The target is late endosomal/lysosomal adaptor and MAPK and MTOR activator 5, from Obtectomera.

Target sequence: MEKDLDKVVDEIMATPQINGCIVADHQGLCLAAKGTAHVDSAGIIVALSEQACKIQPNLKPPTICLETDKKLCLVQRHGTITGAIFKLKP

Starting minibinder, 67 residues: NIGMSKKELKKFLKDIIKRFPESEKLLPQAIDLGDGVRIHAYTPKNEPKPIKNSKKKLKKAIKYIKN

In silico complex, binder last:
């Protein structure tokens, strides 16, 4: 299972302009991290997704975007996992 | 273990990547956190909503995006 997860994340990292990818479980445990996505950010992305779900708790989890001039971090929860993609802006 | 097949996980992560084209429409609605970082959240209708009462946790996330 974890080897398959790492392979999927490696494939995502091959996408142009993507420089990091992290997947964490609902407890904040890092399941996979590559590139600029550090293992220590797993707890933070899960905490962010939990806060965002409180905006409209009866609806699907929202996507969180953290943005600077040159970078994006996109965070999304699905079921018991949370994923974050670190991307360079064009 | 995570309740998703390899194919489902790949689609999930690729769907996150695709959200970038819509983020340009949401920039005016983003909350400025300082240090050149903005944050917003998308609803199921792709409309941004502010994230409230979490600036301390958000400042930690800023460190990771700026690196």
């Amino acid at each position: 299972m974890e080897k398959d997860l790492d392979k999927v994340v490696d494939e995502i990292m091959a996408t142009p302009q993507i420089n990091g990818c992290i997947v964490a479980d609902h407890q904040g445990l890092c399941l996979a991290a590559k590139g600029t996505a550090h293992v220590d950010s797993a707890g933070i992305i899960v905490a962010l997704s939990e806060q965002a779900c409180k905006i409209q708790p009866n609806l699907k989890p929202p996507t969180i975007c953290l943005e600077t001039d040159k970078k994006l971090c996109l965070v999304q929860r699905h079921g018991t996992i949370t994923g974050a993609i670190f991307k360079l802006k064009p | 273990n995570i309740g998703m097949s390899k194919k489902e996980l790949k689609k999930f992560l690729k769907d996150i990547i695709k959200r970038f084209p819509e983020s340009e429409k949401l920039l005016p609605q983003a909350i400025d956190l300082g240090d050149g970082v903005r944050i917003h959240a998308y609803t199921p209708k792709n409309e941004p909503k502010p994230i409230k009462n979490s600036k301390k946790k958000l400042k930690k996330a800023i460190k990771y995006i700026k690196n």

All structures and binding effects here come from computation, and none has been measured.

## Trial 1: K14R

With K14R, the predicted interaction is undisturbed. The lysine, in the binder's first helix, rests against target I12, and arginine does the same. Both side chains are long and positively charged, which probably makes them interchangeable here. The starting design remains the current lead.

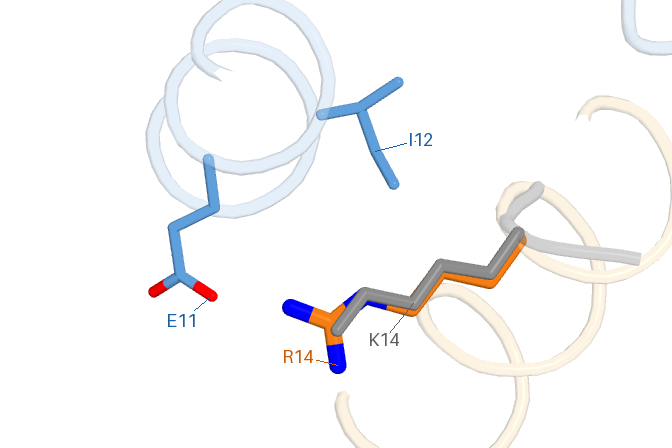
K14R beside target E11 and I12, with the old side chain in gray, the new one in orange and target residues in blue. These views use one predicted model apiece and draw its polar contacts as dashes; a bond that most other predictions lack is treated as absent in the text.

## Trial 2: A41Y

The A41Y change is computed to be neutral for binding. Alanine, in the binder's second strand, only grazes the target, whereas tyrosine packs against target I55, Q56 and P62 and hydrogen-bonds to the backbone of target A52. The pose also shifts: binder R38 moves its backbone pairing from target E67 to C65, and binder I39 leaves target L66. The rearrangement may offset what the ring adds. Alanine stays.

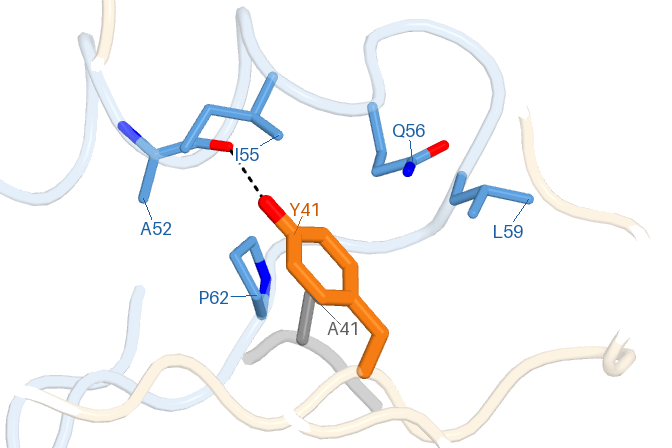
A41Y with target A52, I55, Q56 and P62, the old binder overlaid on the new pose.

## Trial 3: F12Q

Relative to the current lead, F12Q is predicted to be detrimental to binding the target. The phenylalanine extends from the first helix onto target strand residues Q76, R77, H78, I81 and G83. The glutamine variant has no reliable pose, so its contacts cannot be read. A flexible polar side chain is presumably a poor replacement for a broad ring on this surface, and F12 is retained.

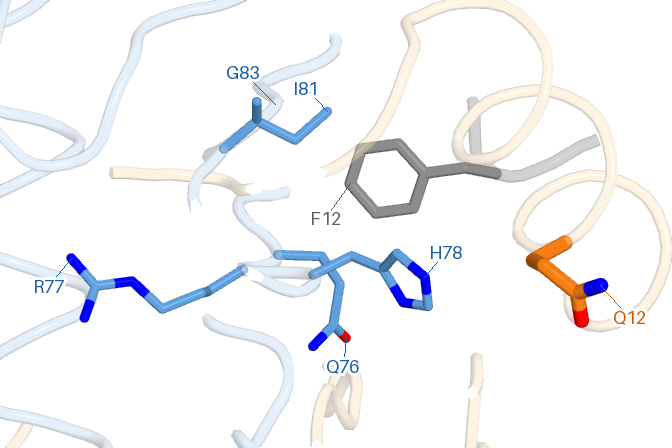
F12Q overlaid on the earlier design's pose, with target Q76, R77, H78, I81 and G83.

## Trial 4: Y42V

Due to Y42V, the modelled interaction is reinforced. This second-strand position keeps its backbone hydrogen bond to target T63 but gives up the tyrosine's packing against target T63 and C65. Elsewhere, binder P21 reaches target C65, binder A61 meets target L66 and the backbone of binder I17 hydrogen-bonds to target K87, while binder K60 leaves target I44.

Valine favors strand conformations, so it may steady the pairing between the two proteins, and its smaller size may let other residues settle closer. Y42V is carried forward into the current lead.

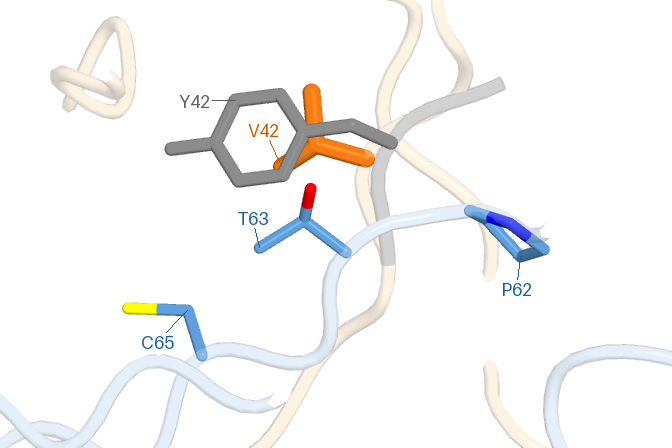
Y42V beside target P62, T63 and C65.

## Trial 5: G36T

The G36T change is predicted to hurt binding severely. The glycine sits in a loop just before the second strand and only brushes target E67 and T68. With threonine, the binder cannot be placed with confidence. So little contact is at stake that the cause may lie in the backbone, where glycine allows turns that a branched residue resists. The substitution is dropped.

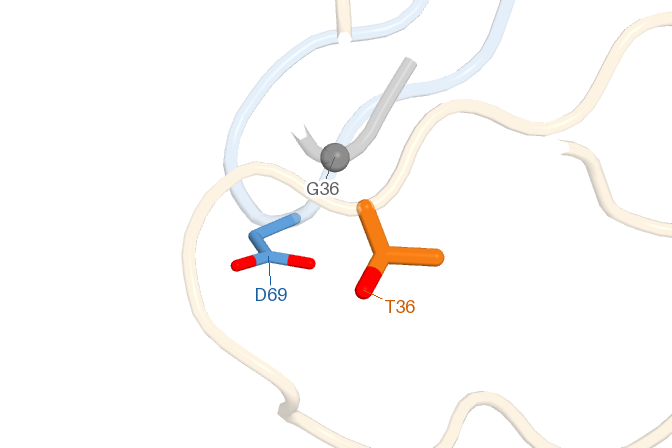
G36T near target D69.

## Trial 6: N67E

N67E is expected to be neutral for binding the target, relative to the current lead. The binder's last residue makes only glancing contact with target K71, as either asparagine or glutamate. No salt bridge appears despite the opposite charges, perhaps because the chain end is mobile. The current lead keeps N67.

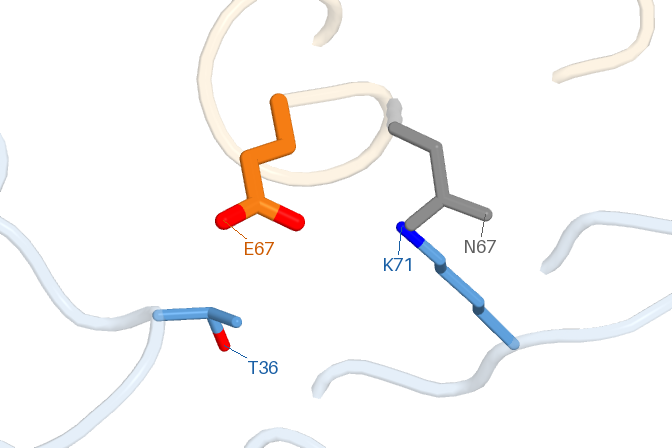
N67E with target T36 and K71.

## Trial 7: G36K

Due to G36K, the computed interaction is badly undermined. Glycine's faint contact with target E67 and T68 again gives way to an uncertain pose. Long, charged lysine and short, branched threonine fare alike, which supports the inference that this loop needs glycine's backbone freedom or small size. G36 stays.

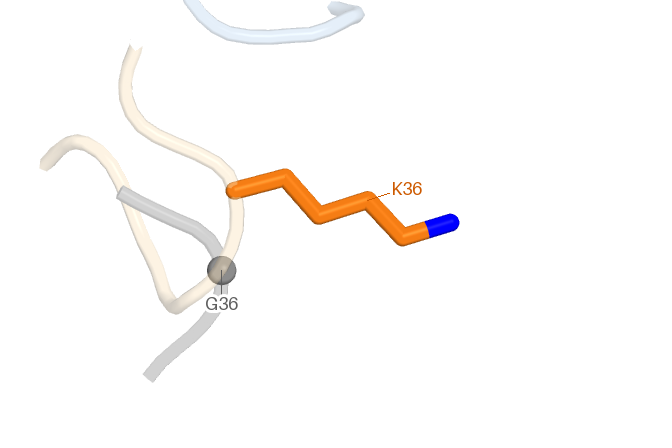
G36K, with no target residue near enough to be drawn.

## Trial 8: N1H

The N1H change is neutral for predicted binding. The binder's first residue lies against target M1 as asparagine and hardly reaches it as histidine. The backbone of binder N67 gains a hydrogen bond to target K71, while binder I17 loses its bond to target K87 and binder P21 leaves target C65. The contact between the chain ends appears to matter little, and the substitution is not kept.

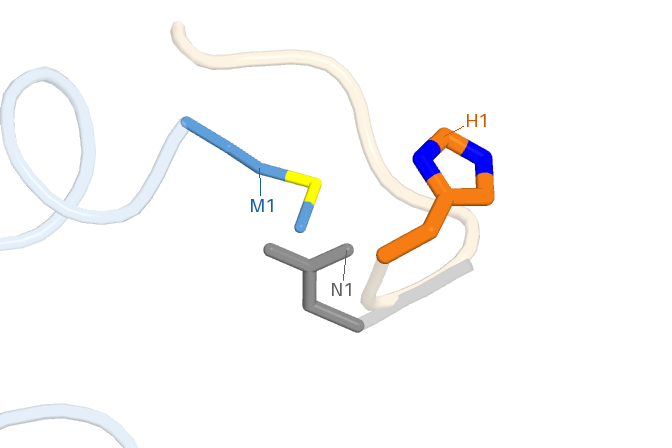
N1H beside target M1, the old binder overlaid on the new pose.

## Trial 9: K66L

Compared with the current lead, K66L is predicted to be highly beneficial for binding the target. Lysine, at the end of the binder's second helix, only skims target K71. Leucine nestles among target L66, E67, T68, K71, C73 and F86, and its backbone hydrogen-bonds to K71. In the first helix, binder F20 gains packing against target I18, L74 and I85, although some contacts lapse, including that of binder L9 with target L5.

Target L66, C73 and F86 offer a nonpolar patch, which plausibly accepts leucine much more readily than a charged side chain. K66L joins Y42V in the current lead.

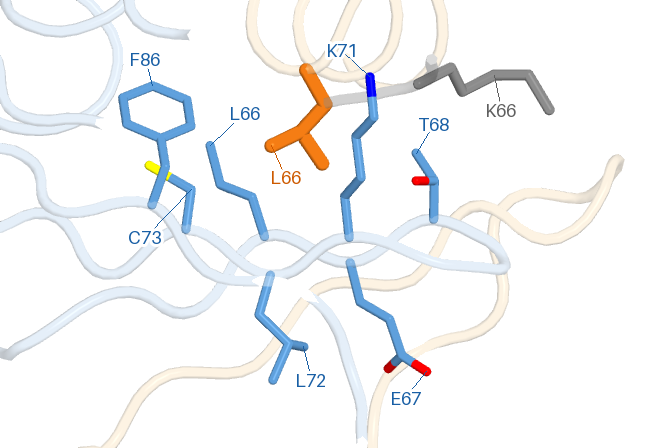
K66L among target L66, E67, T68, K71, C73 and F86, the old binder overlaid on the new pose.

## Trial 10: S23V

With S23V, the modelled interaction is undisturbed. Serine and valine at this first-helix position both pack against target C65 and L74, and elsewhere binder A41 picks up target P62. The extra nonpolar bulk reaches no new partner, which may be why it brings no advantage. Serine is retained.

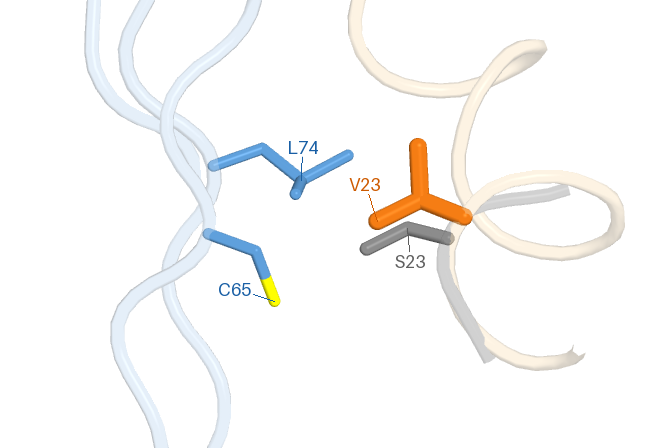
S23V beside target C65 and L74.

## Trial 11: A30D

The A30D change sharply hurts predicted binding. The alanine lies in a binder loop, just within reach of target E67, and the aspartate variant yields no dependable pose. Repulsion between the two acidic side chains is a reasonable explanation, though disruption of the loop itself is also possible. A30 stays.

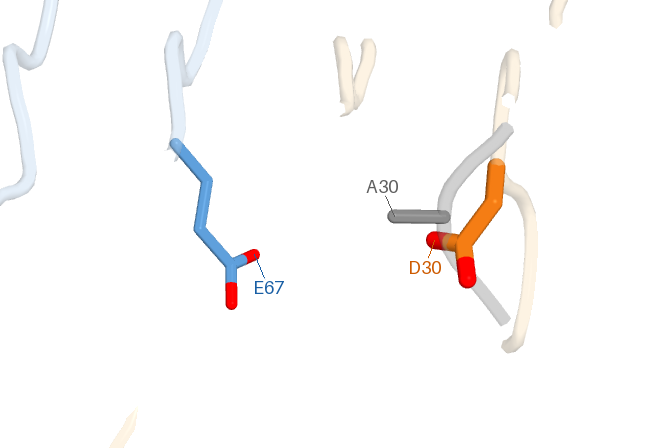
A30D near target E67.

## Trial 12: F12T

F12T is expected to be strongly detrimental to binding the target, relative to the current lead. Here the phenylalanine covers target Q76, R77, H78 and G83, while threonine leaves the binder's placement unresolved. Glutamine and threonine are both smaller and more polar than phenylalanine, so together they suggest that this site needs a large hydrophobic surface. F12 is kept.

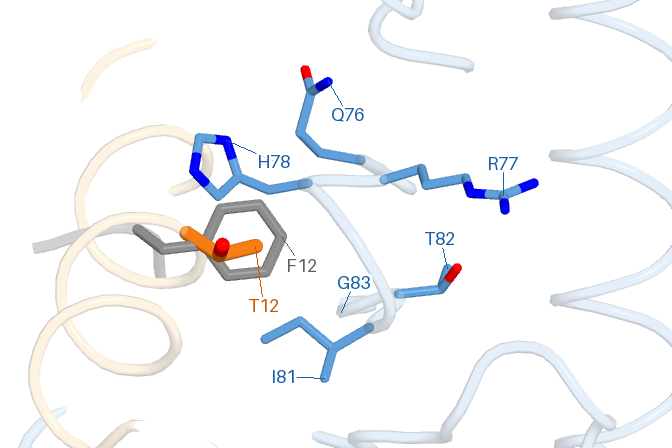
F12T with target Q76, R77, H78, I81 and G83.

## Trial 13: I17L

Due to I17L, the predicted interaction is greatly undermined. From the first helix, both isomers touch target I12, T15, I18 and I85, so the local contacts do not explain the result. Farther off, binder F12, S23 and E24 lose their packing against target R77, L74 and L72, respectively, while binder L9 regains target L5. Leucine's different branching may nudge the helix out of its close fit. Isoleucine stays.

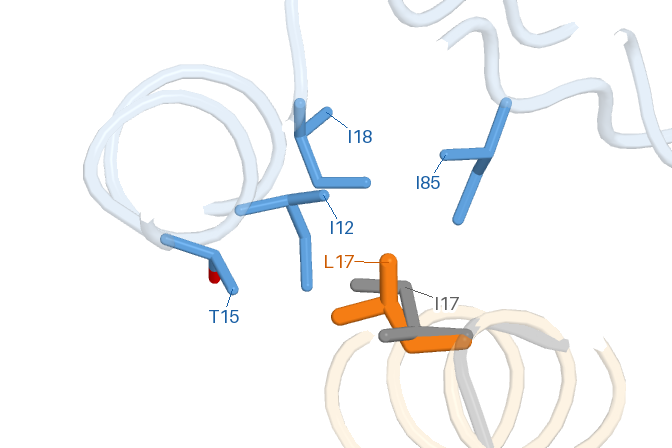
I17L among target I12, T15, I18 and I85.

## Trial 14: L66N

The L66N change in the binder is computed to hurt binding badly. Asparagine holds no stable contact with the target, forfeiting both the leucine's packing around target L66, C73 and F86 and the backbone hydrogen bond to target K71. Binder Y64 also leaves target S41. Since neither lysine nor uncharged asparagine engages this patch, leucine's advantage probably comes from hydrophobic packing more than from removal of a charge. Leucine is retained.

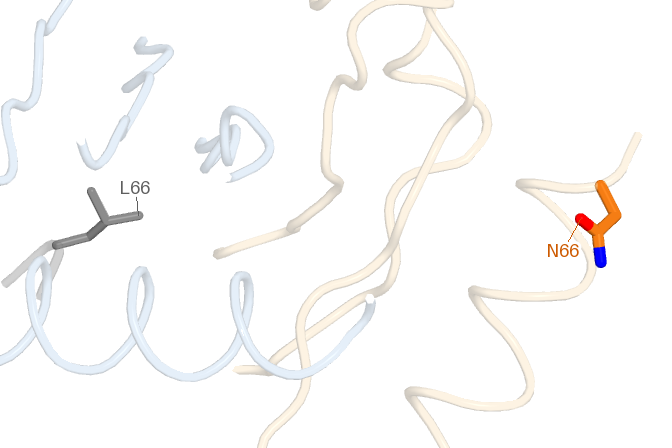
Binder L66N, the old binder overlaid on the new pose, with no target residue near enough to be drawn.

## Trial 15: L13I

Against the current lead, L13I is predicted to be very detrimental to binding the target. The first-helix leucine contacts target I12, C21 and V23, and isoleucine exchanges V23 for I85. Its neighbors adjust too: binder F12 trades target R77 for I81, and binder I17 loses target T15. As at position 17, side-chain shape seems to matter even when size and hydrophobicity are preserved. L13 stays.

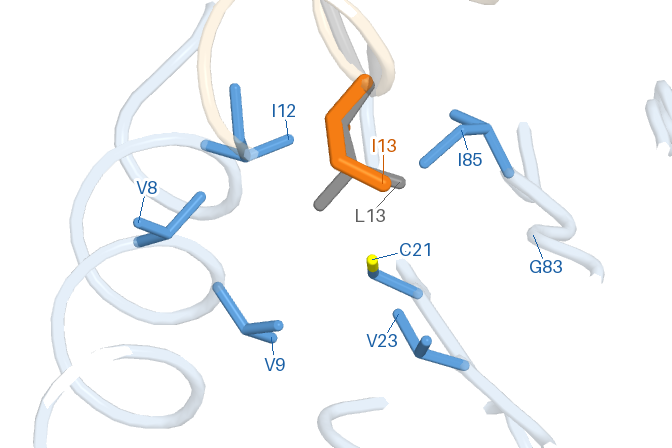
L13I with target residues including I12, C21, V23 and I85.

## Trial 16: I62F

Due to I62F, the modelled interaction is severely undermined. The isoleucine, in the second helix, leans on target L66, but phenylalanine finds no lasting contact. Binder L66 also loses its packing against target E67 and K71, and binder S23 leaves target L74. The ring may be too bulky for this position, unsettling the leucine one helical turn away. The substitution is dropped.

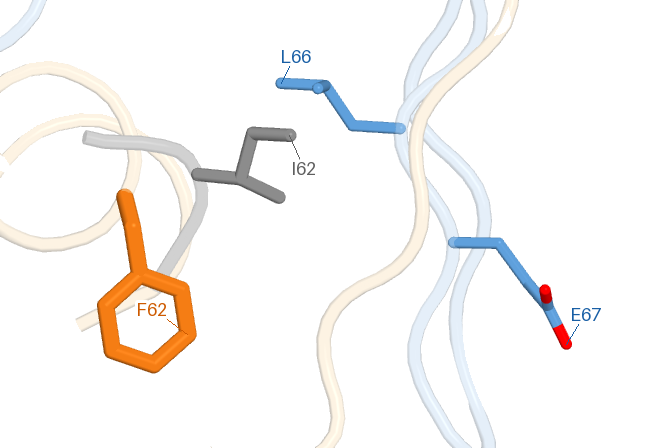
I62F beside target L66 and E67.

## Trial 17: K49Y

The K49Y change is predicted to help binding greatly. Lysine, in the loop after the second strand, scarcely reaches target Q56. Tyrosine packs against target A52, I55, Q56 and P62 and hydrogen-bonds to the backbone of A52 and Q56. Nearby, binder P50 gains target I55 and binder A41 gains target I64, while the distant binder L66 stops packing against target K71.

Tyrosine seems well suited to this site at the end of a target helix, offering a ring for the nonpolar surface and a hydroxyl for exposed backbone. A41Y reaches much the same site with a shift in pose and no predicted gain, so the loop may be the better place from which to fill it. K49Y is carried forward.

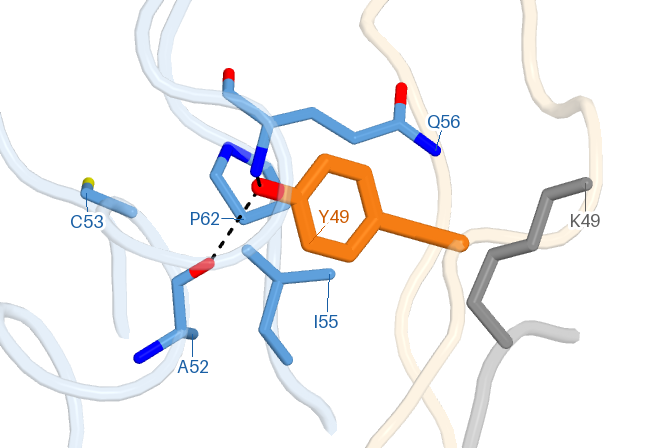
K49Y with target A52, C53, I55, Q56 and P62.

## The resulting design

The best design overall is Y42V+K49Y+K66L, which is predicted to bind far better than the start and has a confidently modelled interface.

Final sequence: NIGMSKKELKKFLKDIIKRFPESEKLLPQAIDLGDGVRIHAVTPKNEPYPIKNSKKKLKKAIKYILN

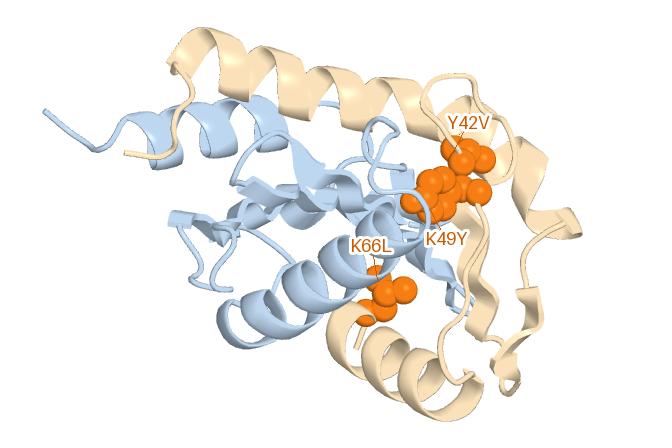
The whole final complex, with the target in pale blue, the binder in pale orange and the side chains that differ from the start as orange spheres.

## What this target wants from a binder

The predictions favor a first helix with a precisely shaped hydrophobic face. Binder F12 lays a large ring over target Q76 to H78, binder L13 fits against target I12, C21 and V23, and binder I17 fits against target I12, T15, I18 and I85. Binder I16 and F20 extend this face, though neither is varied.

They also favor backbone pairing of binder R38, H40 and V42 with target E67, C65 and T63, with valine preferred over tyrosine at 42. The largest predicted gains come from tyrosine at binder position 49, which combines packing and hydrogen bonds around target A52 and Q56, and leucine at binder position 66, which covers target L66, C73 and F86.

The binder substitutions to avoid are smaller polar residues at 12, polar or charged residues at 66, swaps between leucine and isoleucine at 13 and 17, a bulky ring at 62, an acid at 30 near target E67, and replacement of the glycine at 36. Those tried at 1, 14, 23, 41 and 67 leave predicted binding about the same.